Engineer: The starting design is an antibody Fv against a FeoA family protein from Planctomycetaceae.

The target is: MNASLNDLRPGESAVITEIEGTDAISVRLMELGLFEGETIAMRGAAPLGDPREFLIGGTRVSLRRNESARVQIRRDA

The antibody is: VH: QVQLQESGPGLVKPSETLSLTCAVSGHSISSRYYWGWIRQPPGRGLEWIGSINHSGSANTNPSLKSRATISVDTSKNQFSLKLNSVTAADTAVYYCARDKRSLRIIDYWGQGTLVTVSS VL: DIQLTQSPSFLSASVGDRVTIICRASQGSSLLSAWYQQKPGKAPKLLIYALSRLHSGVPSRFSGSGSGTEFTLTISSLQPEDFATYYCQQFYNDLYTFGQGTKVEIK

A model of the two together, with the target as the first chain:
């Protein structure tokens, strides 16, 4: 079963398996370094629960839920 | 691993319809990939014809849209190309391929089949 | 509506040479560009996707780079198995577009 990045809780990591779509959101995600095969970690969320902060390749990225929903993952356990 | 095999007539008369089928093995067409056709005239470059997903949603190169129809048969794990009203300019090696649309690449190609349009 | 132009169209080189092939797009972004290798009588093979990422099994002597609408394929030390035709590719407005190709031959 495919899980999305929205399912990742603080302190968890996963491997990206796919970025959905061919629109501007998908391009921006790849510009930030989110690609199939990369490991991504959930760091936390802003006070209102969105945006959420992630770590990929040593870089911190902030994503809103509609953006991170595009990111399919495989958990490491 | 995915394997793609083209089949169909190697010779088509002018004004008739070119018809090809691609058999997919090692992977199900019901997955999230698109499945595409690319052609290459002898000694020339590559031209994408179009791609289709498992639900029948297709994109076709505007240069060929009036003549090209791509279809899918998930029960046979096959997809097909029909190109109407062919001329000598349609002589090419035709490849079927897997279209990894999420990365905007063609990641697996069939071996190709030459189709010659000649009287 | 994208046009891709490769430079050069033809290149003669020796084993061990550093080879650079340039692709220029009329519009779009180099970020989601790709490169393919094709040997005579064979289907193309994907080498590089997303500008600089190597496809599985591709030797590290291949690299991609670029910015804006220009992107390059570099082979740092040409090997005998690298004599082939190379194609650049972009996807824009639901259309795959390929360059005209660069044939790399033995000198």
């Amino acid at each position: 079963m495919n899980a999305s990045l929205n399912d990742l809780r603080p302190g968890e990591s996963a491997v990206i398996t796919e970025i959905e779509g061919t629109d501007a959101i998908s391009v921006r995600l790849m510009e930030l370094g989110l690609f199939e095969g990369e490991t991504i970690a959930m760091r936390g969320a802003a006070p209102l629960g969105d945006p959420r902060e992630f770590l990929i390749g040593g870089t911190r990225v902030s994503l809103r839920r509609n953006e991170s929903a595009r990111v399919q993952i495989r958990r490491d356990a | 691993q995915v394997q793609l095999q083209e089949s169909g007539p190697g010779l088509v008369k002018p004004s008739e319809t070119l018809s090809l089928t691609c058999a997919v093995s090692g992977h199900s067409i019901s997955s999230r990939y698109y499945w595409g056709w690319i052609r290459q005239p002898p000694g020339r470059g590559l031209e994408w014809i179009g791609s289709i997903n498992h639900s029948g949603s297709a994109n076709t190169n505007p240069s060929l849209k009036s003549r090209a129809t791509i279809s899918v048969d998930t029960s046979k794990n096959q997809f097909s190309l029909k190109l109407n009203s062919v001329t000598a300019a349609d002589t090419a090696v035709y490849y079927c391929a897997r279209d990894k649309r999420s990365l905007r690449i063609i990641d697996y190609w069939g071996q190709g089949t030459l189709v010659t349009v000649s009287s | 509506d994208i046009q891709l132009t490769q430079s050069p169209s033809f290149l003669s080189a020796s084993v061990g040479d550093r080879v650079t092939i340039i692709c220029r797009a009329s519009q779009g972004s180099s970020l989601l560009s790709a490169w393919y290798q094709q040997k005579p009588g064979k289907a193309p093979k994907l080498l590089i996707y997303a500008l600089s990422r190597l496809h599985s099994g591709v030797p590290s002597r291949f690299s991609g780079s670029g910015s804006g609408t220009e992107f390059t394929l570099t082979i740092s030390s040409l090997q005998p198995e690298d004599f082939a035709t190379y194609y650049c590719q972009q996807f824009y407005n639901d259309l795959y577009t390929f360059g005209q190709g660069t044939k790399v031959e033995i000198k």

How does it sit?

Analyst: Structures and binding changes here are all computational predictions, not observations. Numbering is sequential along each chain. In heavy-chain CDR-H3, Lys100 forms a salt bridge with target Glu36, Ser102 rests on Glu18, and Arg101 and Arg104 meet Thr22. Light-chain Leu31 and Leu32 lie against the target helix around Met30, while Ala50 and Arg53 cover target Phe35.

Engineer: What about heavy-chain L103W + light-chain S29E? Leu103 only grazes target Met30, Phe35 and Glu36, and Ser29 has no lasting contact.

Analyst: Predicted affinity is higher, so this becomes the reference. Trp103 packs against all three, plus target Ile16, Glu18 and Ile19. Glu29 stays uninvolved, so the likelier cause is the large indole covering a partly hydrophobic patch that leucine hardly reaches.

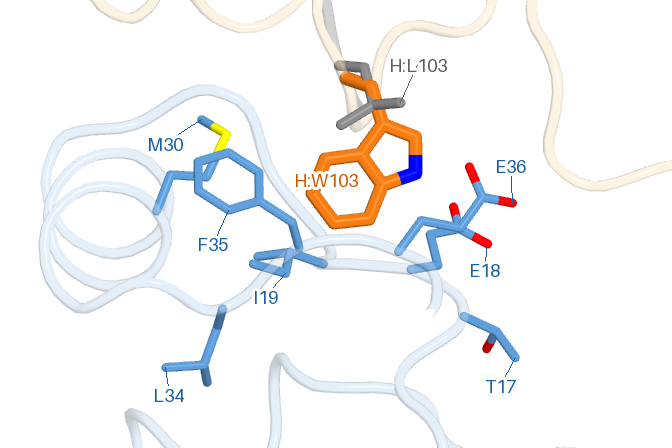
Heavy-chain L103W near target Ile19, Met30 and Phe35, with the old side chain gray, the new orange and target residues blue. Throughout, dashed lines are the polar contacts of just the one model drawn; some don't hold up in repeat predictions, and the text doesn't count them.

Engineer: And heavy-chain K100H + S102R, at the residues meeting target Glu36 and Glu18?

Analyst: It scores far below the reference, with no reliable placement on the target. Mostly uncharged histidine may forfeit the salt bridge, or arginine may crowd its site.

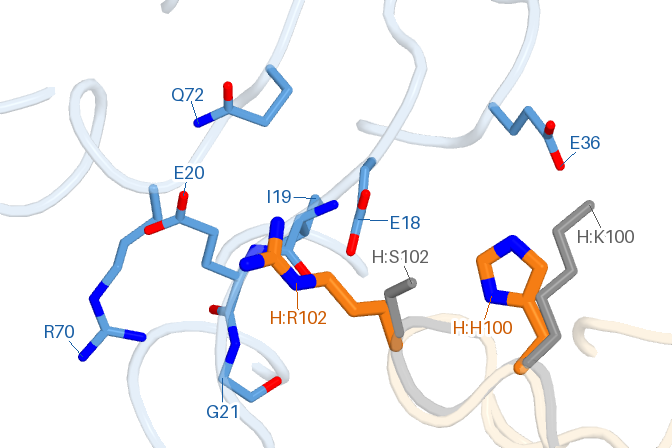
Heavy-chain K100H + S102R overlaid on the earlier pose, near target Glu18 and Glu36.

Engineer: Light-chain L31R + L32I + D94H? Leu31 contacts target Met30 and Glu31, Leu32 brushes Val27 and Met30, and Asp94 hydrogen-bonds to Thr22.

Analyst: This is expected to be a weaker binder. Its pose is uncertain, so contacts cannot explain why.

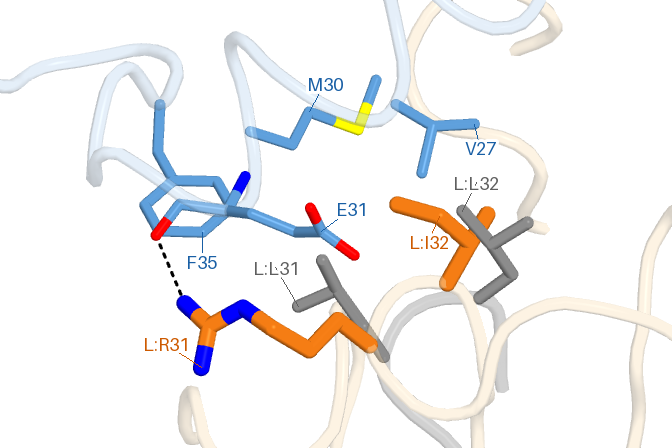
Light-chain L31R + L32I near target Val27, Met30 and Glu31.

Engineer: Suppose heavy-chain W103Y + light-chain D94R replace the tryptophan and that same Thr22 partner.

Analyst: The modelled interface deteriorates. Tyr103 hydrogen-bonds to the backbone of target Leu34 and Glu36 but no longer packs on Ile16 or Glu18, and Arg94 hardly reaches Thr22. The new bonds may not repay the lost coverage and Asp94's bond.

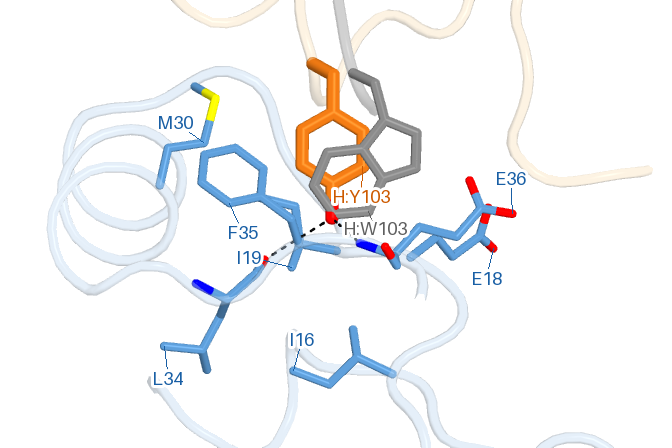
Heavy-chain W103Y among target Ile16, Glu18, Leu34 and Glu36.

Engineer: How about heavy-chain S102N + light-chain Y49M? Ser102 leans on target Glu18, and framework Tyr49 skims Glu36.

Analyst: The pair is predicted to be advantageous and is carried forward. Asn102 hydrogen-bonds to target Glu18 and the Gly21 backbone, and heavy-chain Trp103 gains a bond to Glu18. Met49 makes no steady contact here, which points to the amide suiting this polar edge.

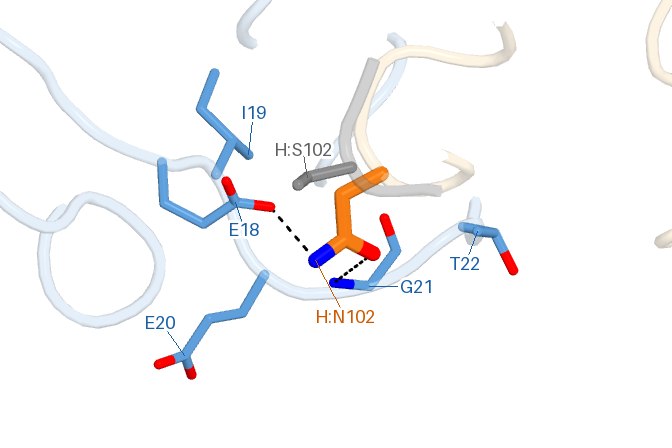
Heavy-chain S102N beside target Glu18 and Gly21.

Engineer: Light-chain S30L + L31I + S52N? Only Leu31 touches the target, at Met30 and Glu31.

Analyst: It scores above the reference and replaces it. Ile31 adds target Phe35, and light-chain Glu29 now meets Val27, while Leu30 and Asn52 make no steady contact. Broader packing may be responsible.

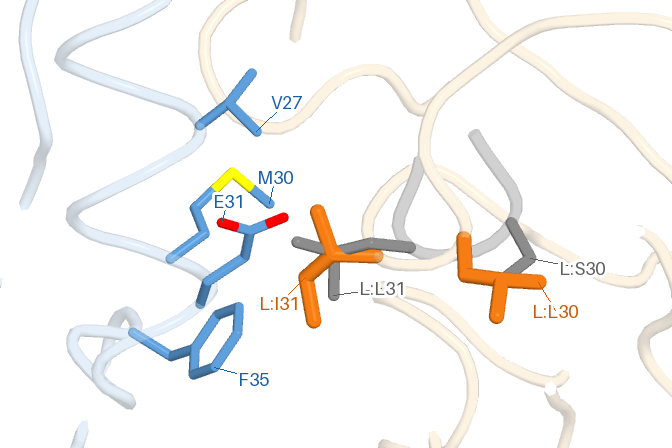
Light-chain S30L + L31I near target Met30, Glu31 and Phe35.

Engineer: What follows from heavy-chain R104F + light-chain S33I + H55R? Arg104 packs on target Thr22 and hydrogen-bonds to Ser26; the others lie off the interface.

Analyst: The modelled interface improves, giving a new reference. Phe104 spans target Thr22, Ser26, Val27 and Met30, while Ile33 and Arg55 stay out of contact. Light-chain Leu30 settles onto target Ala24 and Val27, Ile31 releases Met30, and Glu29 leaves Val27 and the like-charged Glu31. This largely nonpolar helix face probably suits a ring.

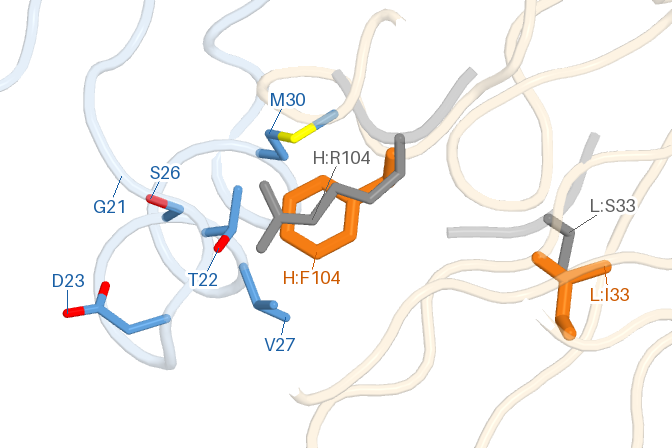
Heavy-chain R104F + light-chain S33I, with target Thr22, Ser26, Val27 and Met30.

Engineer: Take heavy-chain F104L + light-chain L30D + L32I. All three original residues pack on that helix, sharing target Val27.

Analyst: Predicted affinity is much lower. Leu104 keeps only target Thr22 and Met30, and Asp30 trades its packing for a place near Glu31. Ile32 still contacts the helix, so reduced coverage and charge repulsion are the likelier causes.

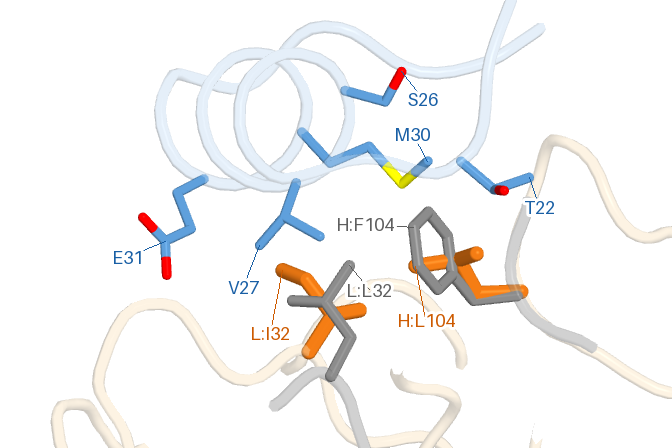
Heavy-chain F104L + light-chain L32I near target Val27, Met30 and Glu31.

Engineer: Heavy-chain R101L + F104V? Arg101 grazes target Thr22, and Phe104 covers the helix.

Analyst: This scores far below the reference, without a dependable pose. Valine may be too short to stand in for the ring, though Leu101 could contribute.

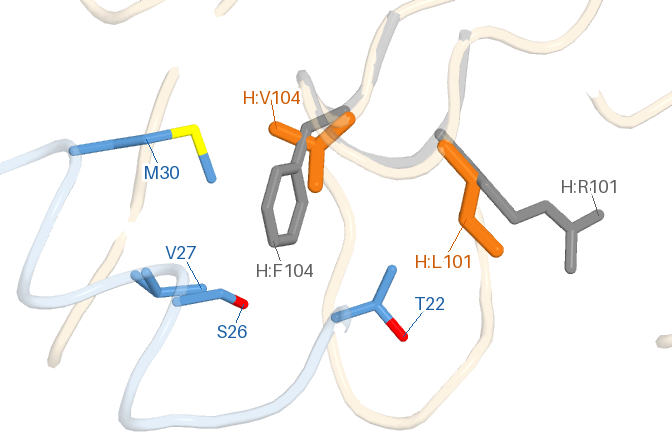
Heavy-chain R101L + F104V near target Thr22, Ser26 and Met30.

Engineer: And heavy-chain F104A + light-chain R53Y, changing that ring and an arginine resting on target Phe35?

Analyst: The combination is predicted to be highly damaging. No clear binding position emerges, though alanine would presumably leave the helix exposed.

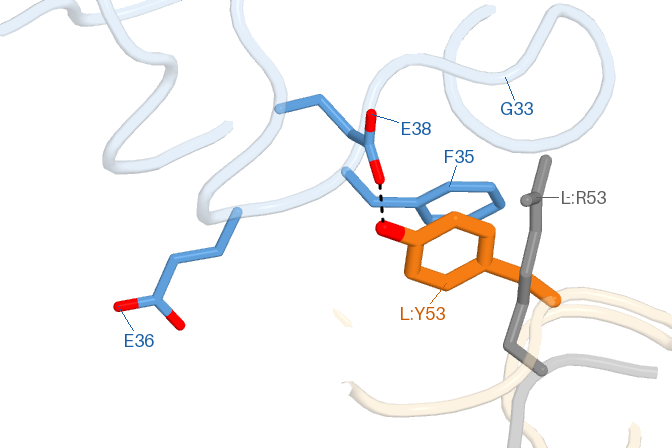
Light-chain R53Y near target Phe35 and Glu38.

Engineer: Consider heavy-chain N102S + light-chain L32M. Asn102 now bonds to target Glu18 and the Ile19 backbone, and Leu32 packs on Val27 and Met30.

Analyst: A much weaker binder is expected. Ser102 retains only the Glu18 bond, and heavy-chain Trp103 loses its own. Met32 keeps its predecessor's contacts and adds target Glu31, so the thinner hydrogen-bond network is the stronger suspect.

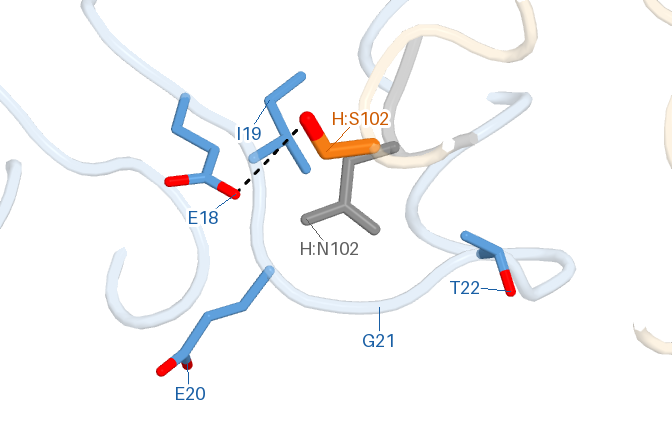
Heavy-chain N102S beside target Glu18 and Ile19.

Engineer: What of heavy-chain I105H + light-chain L51N + D94G? Only Asp94 reaches the target, lightly, at Thr22.

Analyst: It scores above the reference and takes its place. His105 brushes target Phe35, Asn51 and Gly94 have no steady partners, and light-chain Arg53 gains a bond to the target's Gly33 backbone. These small changes leave the cause unclear.

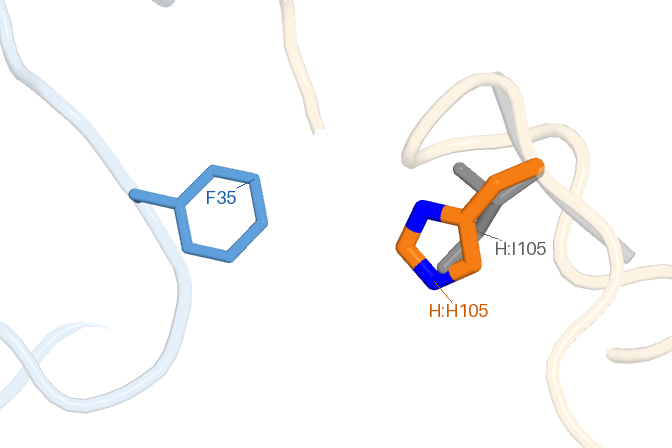
Heavy-chain I105H beside target Phe35.

Engineer: Heavy-chain F104N + light-chain L30I? Phe104 spans the helix, and Leu30 covers target Ala24 and Val27.

Analyst: The modelled interface deteriorates sharply. Both replacements merely skim the helix, and heavy-chain Asn102 and Trp103 lose their bonds to target Glu18. Poorer packing may unsettle the whole CDR-H3 loop.

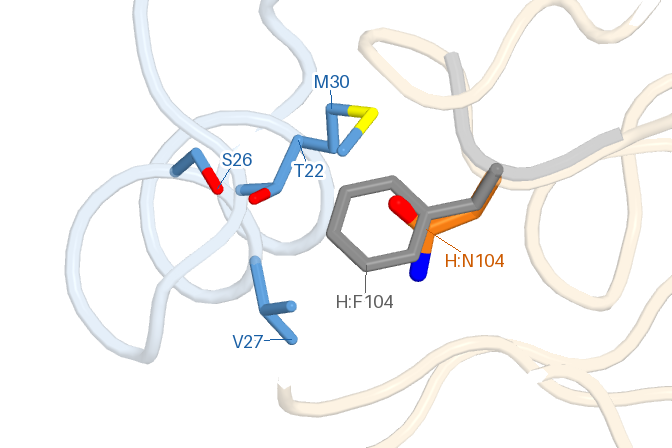
Heavy-chain F104N near target Val27 and Met30.

Engineer: How does heavy-chain R101K + light-chain A50S + F91M fare? Arg101 and Phe91 contact target Thr22, and Ala50 contacts Phe35.

Analyst: Predicted affinity is lower. Lys101 has little hold on Thr22, while Ser50 and Met91 keep the same partners. The contacts explain little, though a hydroxyl may suit Phe35 less well.

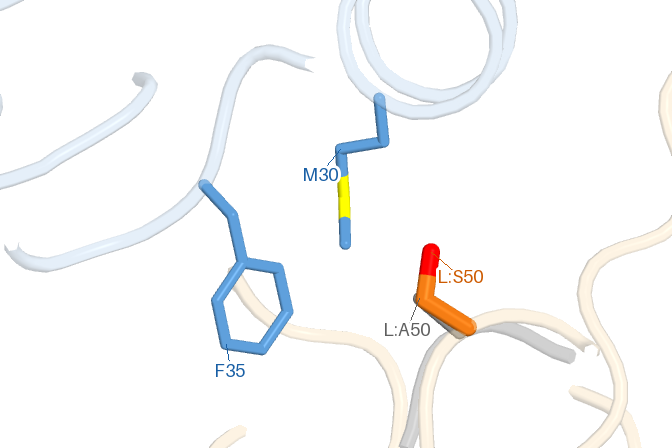
Light-chain A50S near target Met30 and Phe35.

Engineer: And heavy-chain R32Y + light-chain R53L + F91H? Arg32 grazes target Glu18, Phe91 meets Thr22, and Arg53 engages Gly33, Phe35 and Glu38.

Analyst: It scores far below the reference. Leu53 keeps Phe35 but loses the Gly33 bond and the Glu38 salt bridge, plausibly the main cost. Tyr32 makes no contact, His91 stays on Thr22, and light-chain Met49 loses a contact with Phe35.

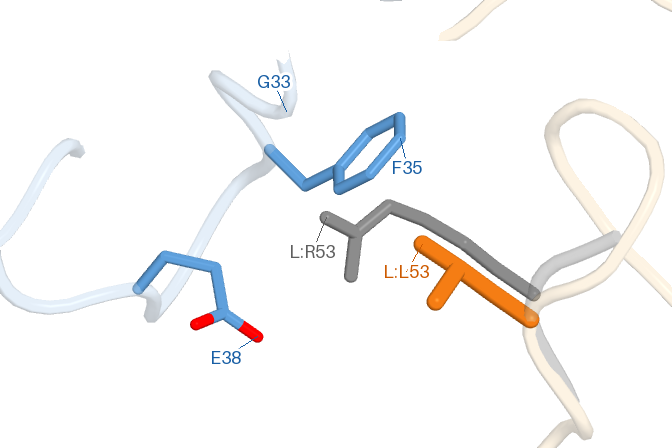
Light-chain R53L near target Gly33, Phe35 and Glu38.

Engineer: Which design is best overall?

Analyst: The one completed by heavy-chain I105H + light-chain L51N + D94G. It is expected to be a much stronger binder than the start, and its interface is confidently modelled.

Its sequence is: VH: QVQLQESGPGLVKPSETLSLTCAVSGHSISSRYYWGWIRQPPGRGLEWIGSINHSGSANTNPSLKSRATISVDTSKNQFSLKLNSVTAADTAVYYCARDKRNWFHIDYWGQGTLVTVSS VL: DIQLTQSPSFLSASVGDRVTIICRASQGELILIAWYQQKPGKAPKLLIMANNRLRSGVPSRFSGSGSGTEFTLTISSLQPEDFATYYCQQFYNGLYTFGQGTKVEIK

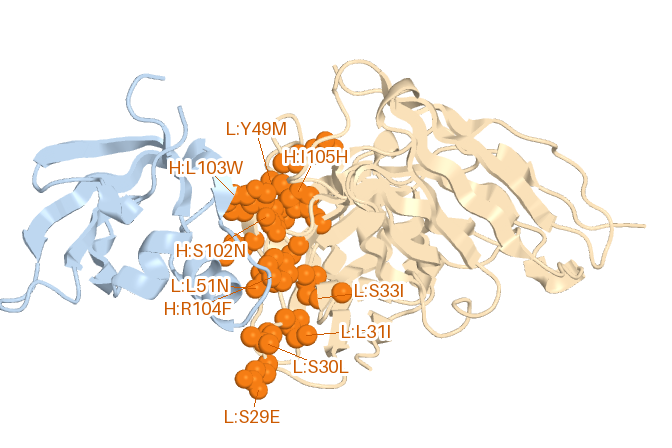
The final complex, with the target pale blue, the binder pale orange and side chains differing from the start as orange spheres.

Engineer: What does this target want from a binder?

Analyst: Substitutions always come in groups here, so individual roles are inferred. The predictions favor large aromatics in CDR-H3: heavy-chain Trp103 across target Ile19, Met30 and Phe35, and Phe104 over Ser26, Val27 and Met30. Light-chain Leu30 and Leu32 extend the nonpolar cover of the helix, and Met49 and Ala50 meet Phe35.

Around that core they favor polar partners for the target's glutamates: heavy-chain Asn102 for Glu18, heavy-chain Lys100 for Glu36, and light-chain Arg53 for Glu38. They argue against smaller side chains at heavy-chain 102 to 104, removing either salt bridge, or placing an acid near target Glu31.